Target, the bacterial toxin HicA: MPYKANEILAKLLRAGFIIRRQSGSHIVLRHEDGRQTYVAMHTKDVPTGTFNSILKQAKLTREEFDEL

Starting binder, a 125-residue nanobody: QVQLVESGGGVVQPGRSLRLSCAASGSISNAINIGWYRQAPGKQRELVASIIIGIDIINYADSVKGRFTISRDNSKNTMYLQMNSLKPEDTAVYYCYAALKTKETGGWTDADDYWGQGTQVTVSS

Predicted structure:
Amino acid sequence: MPYKANEILAKLLRAGFIIRRQSGSHIVLRHEDGRQTYVAMHTKDVPTGTFNSILKQAKLTREEFDEL
Amino acid sequence: QVQLVESGGGVVQPGRSLRLSCAASGSISNAINIGWYRQAPGKQRELVASIIIGIDIINYADSVKGRFTISRDNSKNTMYLQMNSLKPEDTAVYYCYAALKTKETGGWTDADDYWGQGTQVTVSS
């Protein structure tokens, strides 16, 4: 089931990422261990390729992310 | 330099309410993110509630949804956490957090993060 951007953001915040930069609805998040990822906040479901890129940058498996 | 100071913590019985306040020594009207985190003994710090300003998204931990409410008053440079129906598992040190704008370059806003020193909330029968 696809995730909405708000759901992805909420899970990244629970994983310890914090907002580093913002441009309108575009948010850069970083973790104190140096991981960084990017989320564009829209009301629609995040495309699968974009979601996979977010996870890859955050160094999270899908399984880990689902459990957040 | 902005300082965040939490208040309102204490020892309460289960089912009771507390309201935490976080006073800032400077303006928080330029924040891009504000929130409350907590850390119980032996656990990692976890998000309780967060507001992403500018897009007005409010996030709560699943464990506190329906019981806790985050808010702020920019005219008083203060953010709040109303905690209702408290449970023993809410016992933790609670920290307020703000990401305050530093500069804008090319349409992007950078921010620095600020943390309070924490206030203890203990829920015990």

The site spans a target helix carrying N6, L9, A10, L13 and R14, the strands I18 to S23 and H26 to V28, and nearby loop residues including G24, S25 and M41. At the start, the binder's CDR2 and framework L47 cover the helix and adjoining hydrophobic surface, while CDR1 touches target I19 and Q22. CDR3 makes backbone hydrogen bonds along target R20 to S23, with its W108 lying across the strands.

All structures and effects on binding described here are computed, not measured. Numbering is sequential along each chain, with no antibody scheme applied. Every edit is in the binder, and each mutant is built on and compared with the baseline, the best design so far.

A99V, in CDR3, is predicted to improve binding. Like alanine, valine only grazes target I19, but it also reaches I18, and its extra methyl groups plausibly suit these nonpolar neighbors. The wider interface shifts too: binder D113 gains a salt bridge to target R20, L47 meets target R14 and I57 meets target N6, while CDR2 gives up packing against target S25, I27 and M41. The benefit may therefore be partly indirect. V99 joins the baseline.

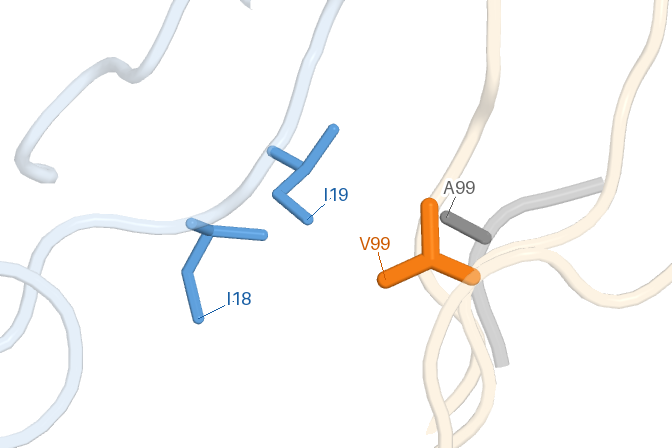
A99V beside target I18 and I19, with the old side chain in gray, the new one in orange and target residues in blue. In every panel, a dashed line is a polar contact in that particular model; only those that persist from model to model count as bonds in the text.

I57L, in CDR2, leaves predicted binding about the same. Leucine keeps isoleucine's contact with target N6 and adds L9, but this extra reach along the helix brings no clear advantage. The baseline keeps I57.

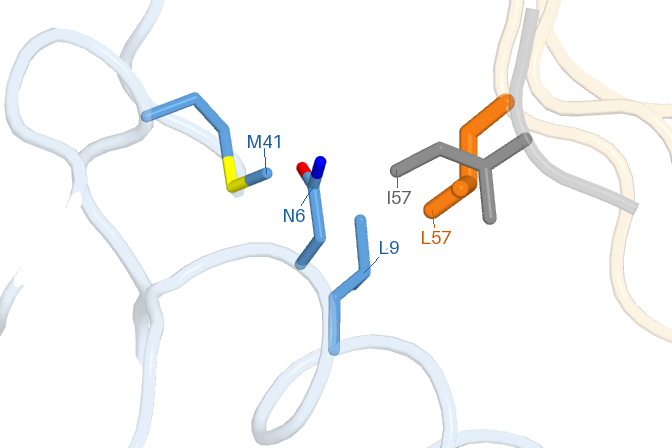
I57L with target N6, L9 and M41.

I52T, also in CDR2, is computed to be neutral. Isoleucine rests against target L9 and L13, whereas the smaller, more polar threonine sits against I19, and binder I55 regains target S25. The exchanged contacts may roughly balance, and the edit is not kept.

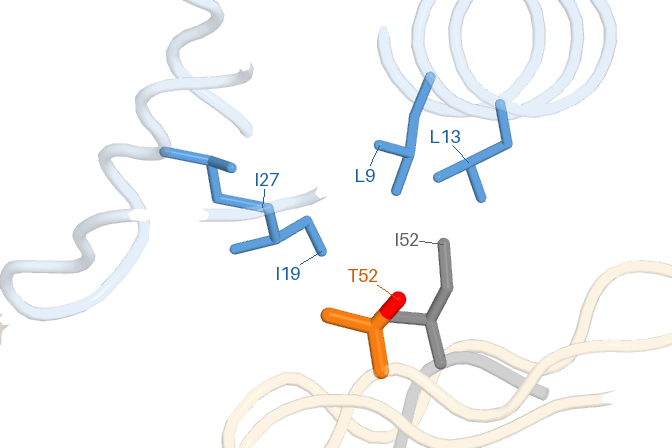
I52T among target L9, L13, I19 and I27.

Together, the CDR3 edits G107Y and W108Y are predicted to impair binding. In the baseline, G107 hydrogen-bonds through its backbone to target S23, and W108 covers target R21, Q22, S23, H26 and V28. The mutant has no reliable modelled pose, so its contacts cannot be read, and this pair alone cannot show which edit is responsible. Both are dropped.

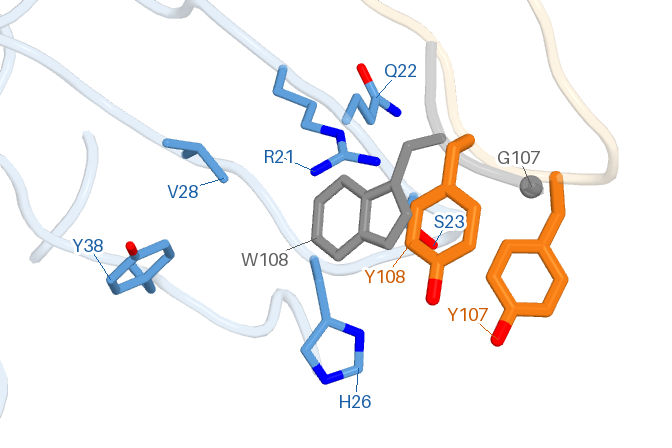
G107Y and W108Y with target R21, Q22, S23, H26, V28 and Y38.

With I32M, in CDR1, predicted binding is essentially unchanged. The flexible methionine lies against target Q22 where isoleucine touched I19, apparently an even trade. I32 stays.

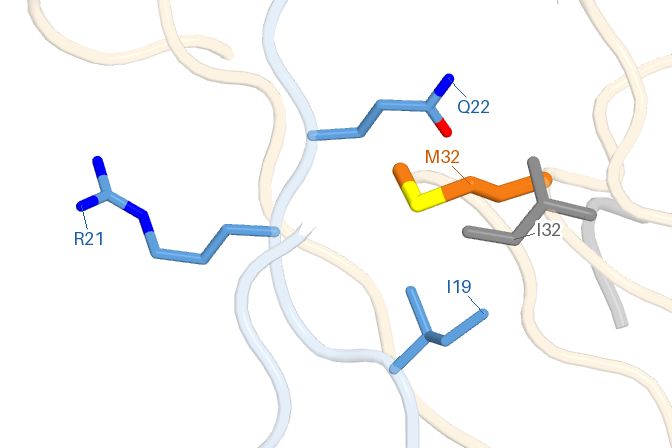
I32M near target I19, R21 and Q22.

G107Y alone makes no appreciable difference to predicted binding. The hydrogen bond to target S23 uses the binder's backbone and survives the addition of a ring. This suggests that the earlier double mutant suffered from W108Y, or from having both tyrosines together. The baseline retains G107.

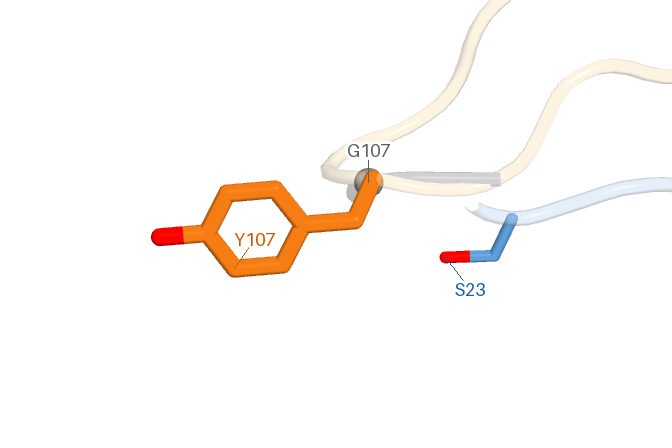
G107Y beside target S23.

I55Y, in CDR2, is computed to be favorable. Isoleucine only brushes target L9 and M41, while tyrosine packs against I27 and M41 and hydrogen-bonds to the backbone of target G24. The longer aromatic side chain seems to fill space that isoleucine leaves open. Binder N59 also gains hydrogen bonds to the helix, at target R14 and the backbone of A10. Y55 is carried forward.

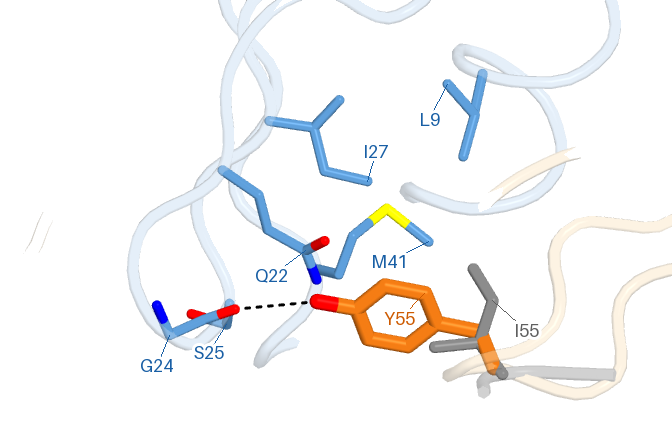
I55Y with target L9, Q22, G24, S25, I27 and M41.

W108E is predicted to impair binding. Glutamate forms a salt bridge with target R21 and still touches S23, but loses tryptophan's packing against Q22 and V28. Binder D112 gains a salt bridge to target R20, while the hydrogen bonds from binder N59 and G107 disappear. Charge pairing appears to be a poor substitute for a broad ring on this face, and W108 stays.

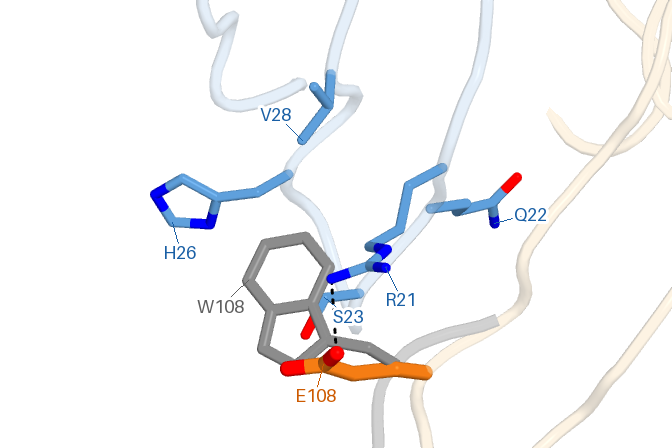
W108E against target R21, Q22, S23, H26 and V28.

G107F is neutral for predicted binding and is not adopted. As with tyrosine, the backbone bond to target S23 persists and the ring finds no partner of its own. The position seems to contribute through its main chain.

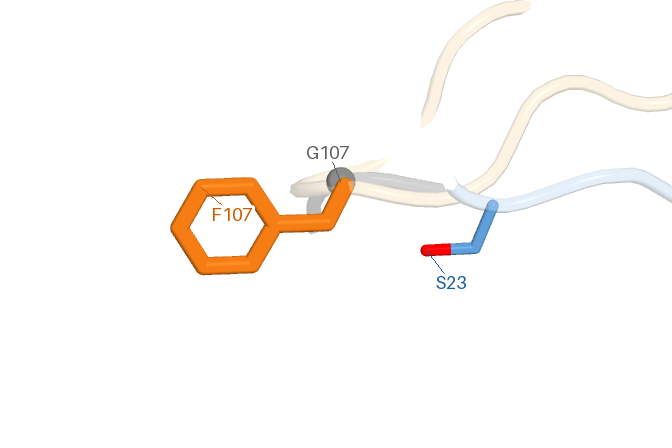
G107F beside target S23.

S50D, in CDR2, is computed to be unfavorable. Serine and aspartate both make only marginal contact with target L13, but the mutant loses the hydrogen bonds from binder N59 to target A10 and R14. A larger, charged group beside a leucine may unsettle the way CDR2 meets the helix. S50 remains.

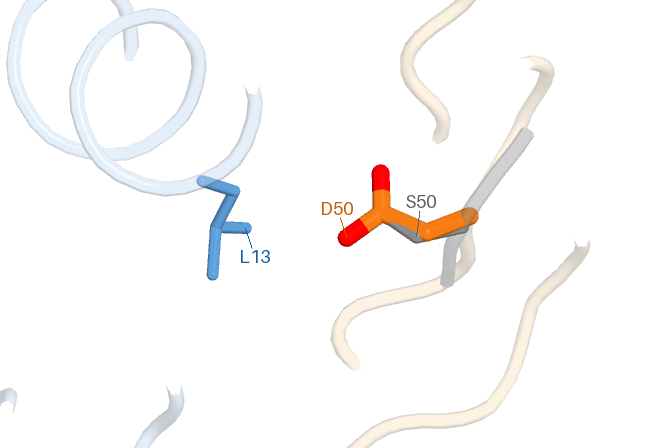
S50D next to target L13.

Combining V99T with W108D is predicted to impair binding severely. The pair puts a hydroxyl where valine now packs against target I19, and replaces the ring over target R21 to S23 and V28 with a short acid. No trustworthy pose emerges. Losing tryptophan is a plausible cause given W108E, but V99T may contribute, and neither edit is kept.

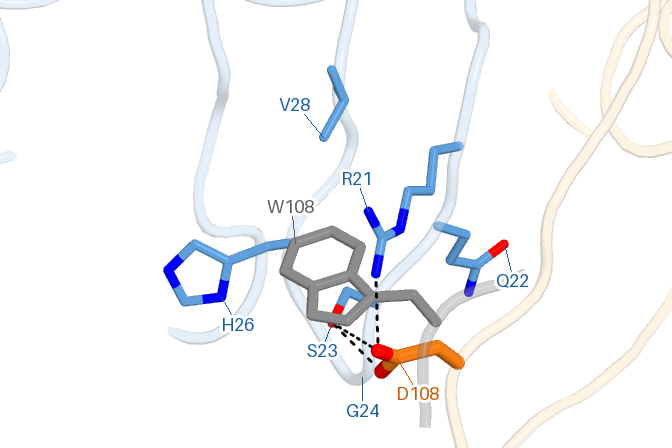
W108D with target R21, Q22, S23, G24, H26 and V28.

For S50V, the computed effect is unfavorable. Valine packs against target L13 more fully than serine does, yet binder I57 loses target N6 and binder N59 loses its bond to the target A10 backbone. That bond disappears with both aspartate and valine, which suggests that anything bulkier than serine disturbs its CDR2 neighbors. The baseline keeps S50.

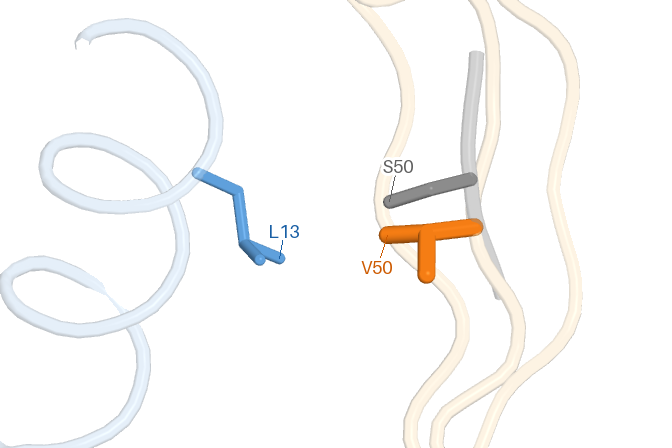
S50V next to target L13.

I52T, now on the baseline containing Y55, is predicted to improve binding. Isoleucine's packing against target L9 and L13 gives way to light contact with L9, L13 and I19, and binder I32 picks up target Q22. Looser local contact does not itself explain a gain, though a smaller residue may let the loop settle better with tyrosine at 55. An edit that was neutral beside I55 thus enters the baseline.

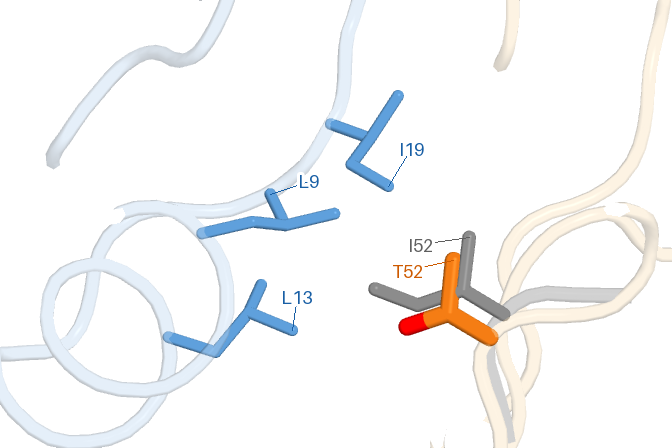
I52T among target L9, L13 and I19.

T52S is computed to be strongly unfavorable. Serine still skims target L9 and L13 and loses only a faint contact with I19, which seems too little to explain so large an effect. Isoleucine and threonine both branch at the beta carbon, so that branch may fill a small space or steady the loop. T52 is retained.

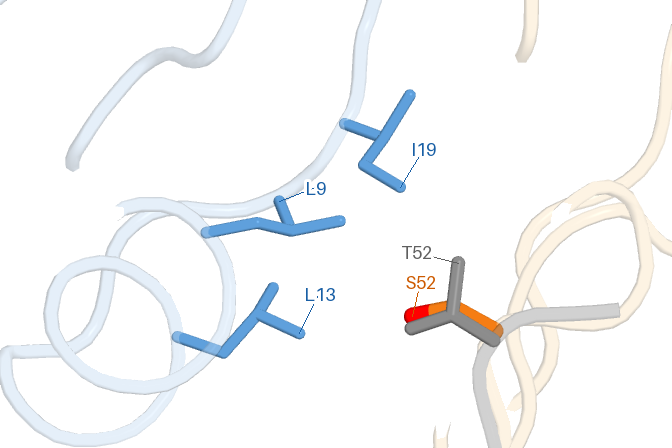
T52S among target L9, L13 and I19.

The pair I57L and T102S is predicted to improve binding. Leucine moves the contact at 57 from target N6 to the nonpolar L9 and A10, a sensible match for its side chain. Position 102, in CDR3, has no persistent target contact as either threonine or serine. The contacts point toward leucine, but I57L alone was neutral on an earlier baseline and T102S is not tested separately, so the credit belongs to the pair. Both are carried forward.

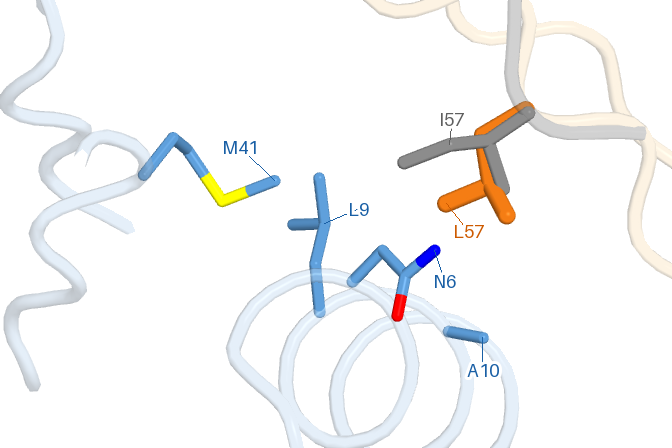
I57L with target N6, L9, A10 and M41.

D113E, in CDR3, has no clear effect on predicted binding. Both acids touch target I18 and form a salt bridge with R20, whose flexible side chain can presumably accommodate either length. D113 stays.

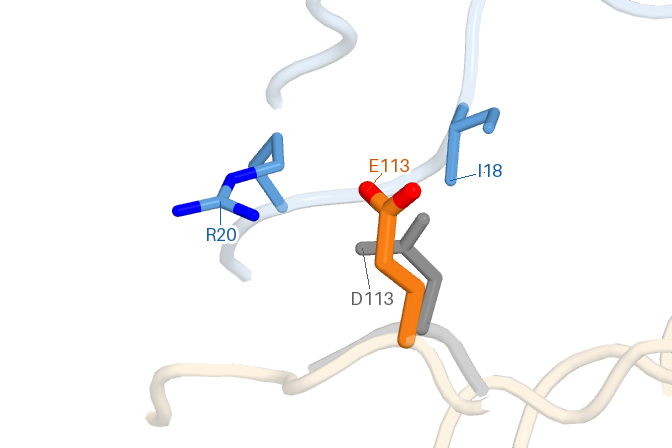
D113E beside target I18 and R20.

Y55F with L57R is predicted to impair binding sharply. Phenylalanine keeps target I27 and M41 and adds S25, while arginine leaves target L9 and A10 for N6. Binder Y37, T52 and Y60 gain contacts with the helix, and binder I32 loses target Q22. A charge replacing leucine at a nonpolar patch is a plausible cause. The missing hydroxyl at 55 could also matter, although tyrosine's bond to target G24 is no longer evident in this baseline. Neither edit is adopted.

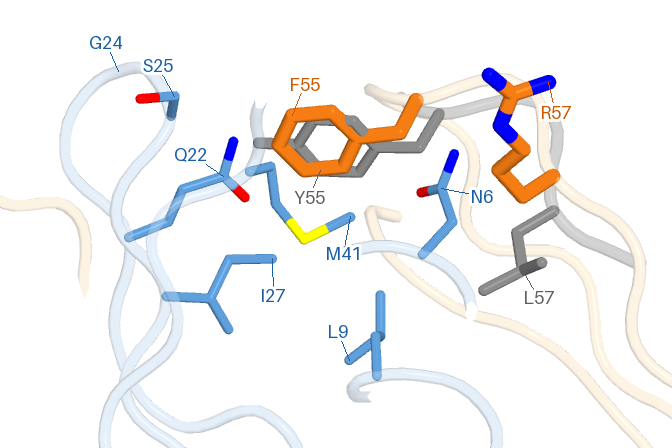
Y55F and L57R with target N6, L9, Q22, G24, S25, I27 and M41.

D56N, in CDR2, leaves predicted binding where it was. Neither aspartate nor asparagine makes lasting contact with the target, consistent with the charge here mattering little. The baseline keeps D56.

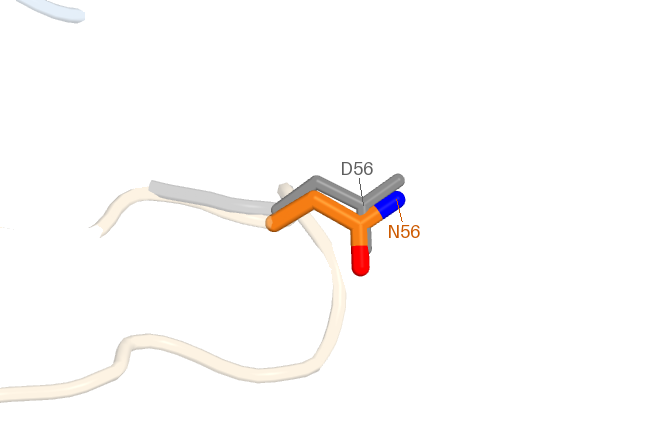
D56N, with no target residue close enough to be drawn.

Restoring the starting residues with Y55I and L57I is computed to be highly unfavorable. Position 55 keeps target M41 but loses I27, and 57 returns from target L9 and A10 to N6. Binder N59 loses its hydrogen bonds to the helix and binder I32 loses target Q22, although binder Y37 gains a bond to the target L13 backbone. The edits cannot be separated here, but the result fits CDR2 working as a unit. Y55 and L57 stay.

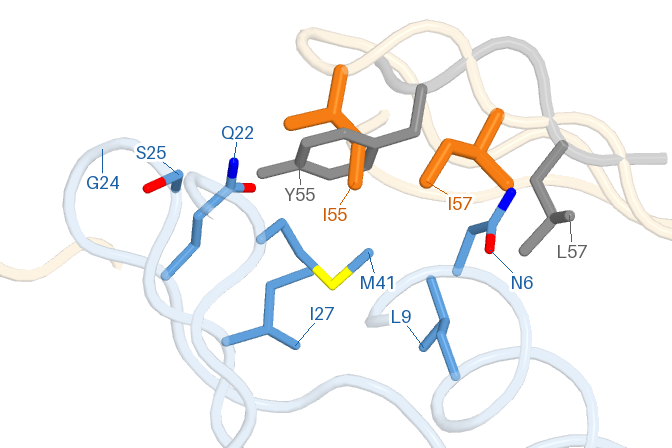
Y55I and L57I with target N6, L9, Q22, G24, S25, I27 and M41.

The best design overall carries I52T, I55Y, I57L, A99V and T102S. It is predicted to bind far better than the start, and its interface is modelled with confidence.

Final sequence: QVQLVESGGGVVQPGRSLRLSCAASGSISNAINIGWYRQAPGKQRELVASITIGYDLINYADSVKGRFTISRDNSKNTMYLQMNSLKPEDTAVYYCYAVLKSKETGGWTDADDYWGQGTQVTVSS

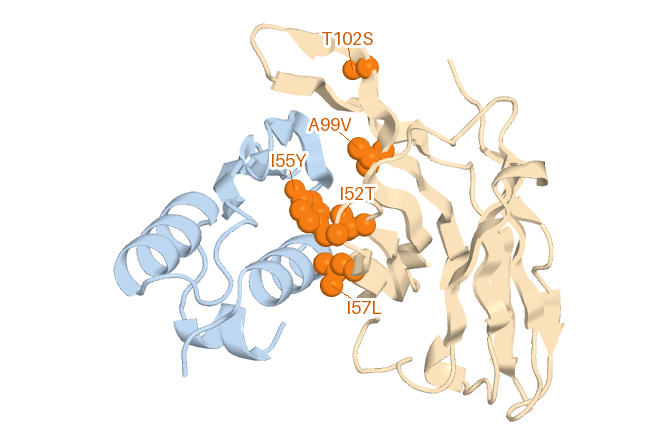
The final complex, with the target in pale blue, the binder in pale orange and side chains that differ from the start as orange spheres.

On HicA's strands, the predictions favor a CDR3 that hydrogen-bonds through its backbone to target R20, Q22 and S23 and lays the broad ring of W108 over target R21 to S23 and V28. Binder D110 and D113 supply acids for target R21 and R20, with glutamate serving equally at 113. Valine is preferred to alanine at 99, where it joins binder I32 and N33 around target I19.

On the helix and adjoining hydrophobic surface, they favor tyrosine at 55 against target I27 and M41, leucine at 57 against target L9 and A10 (gained together with S102), and a small branched threonine at 52. Serine at 50 goes with intact hydrogen bonds from binder N59 to target A10 and R14, while binder L47 covers target L13 and R14. Positions 32, 56 and 107 tolerate the replacements tried.

The predictions argue against replacing W108, even with an acid that pairs with target R21, against enlarging S50 or trimming T52 to serine, and against exchanging Y55 and L57 for either phenylalanine and arginine or the original isoleucines. CDR2 edits are best judged in combination, since an edit computed to be neutral can become favorable once a neighbor changes.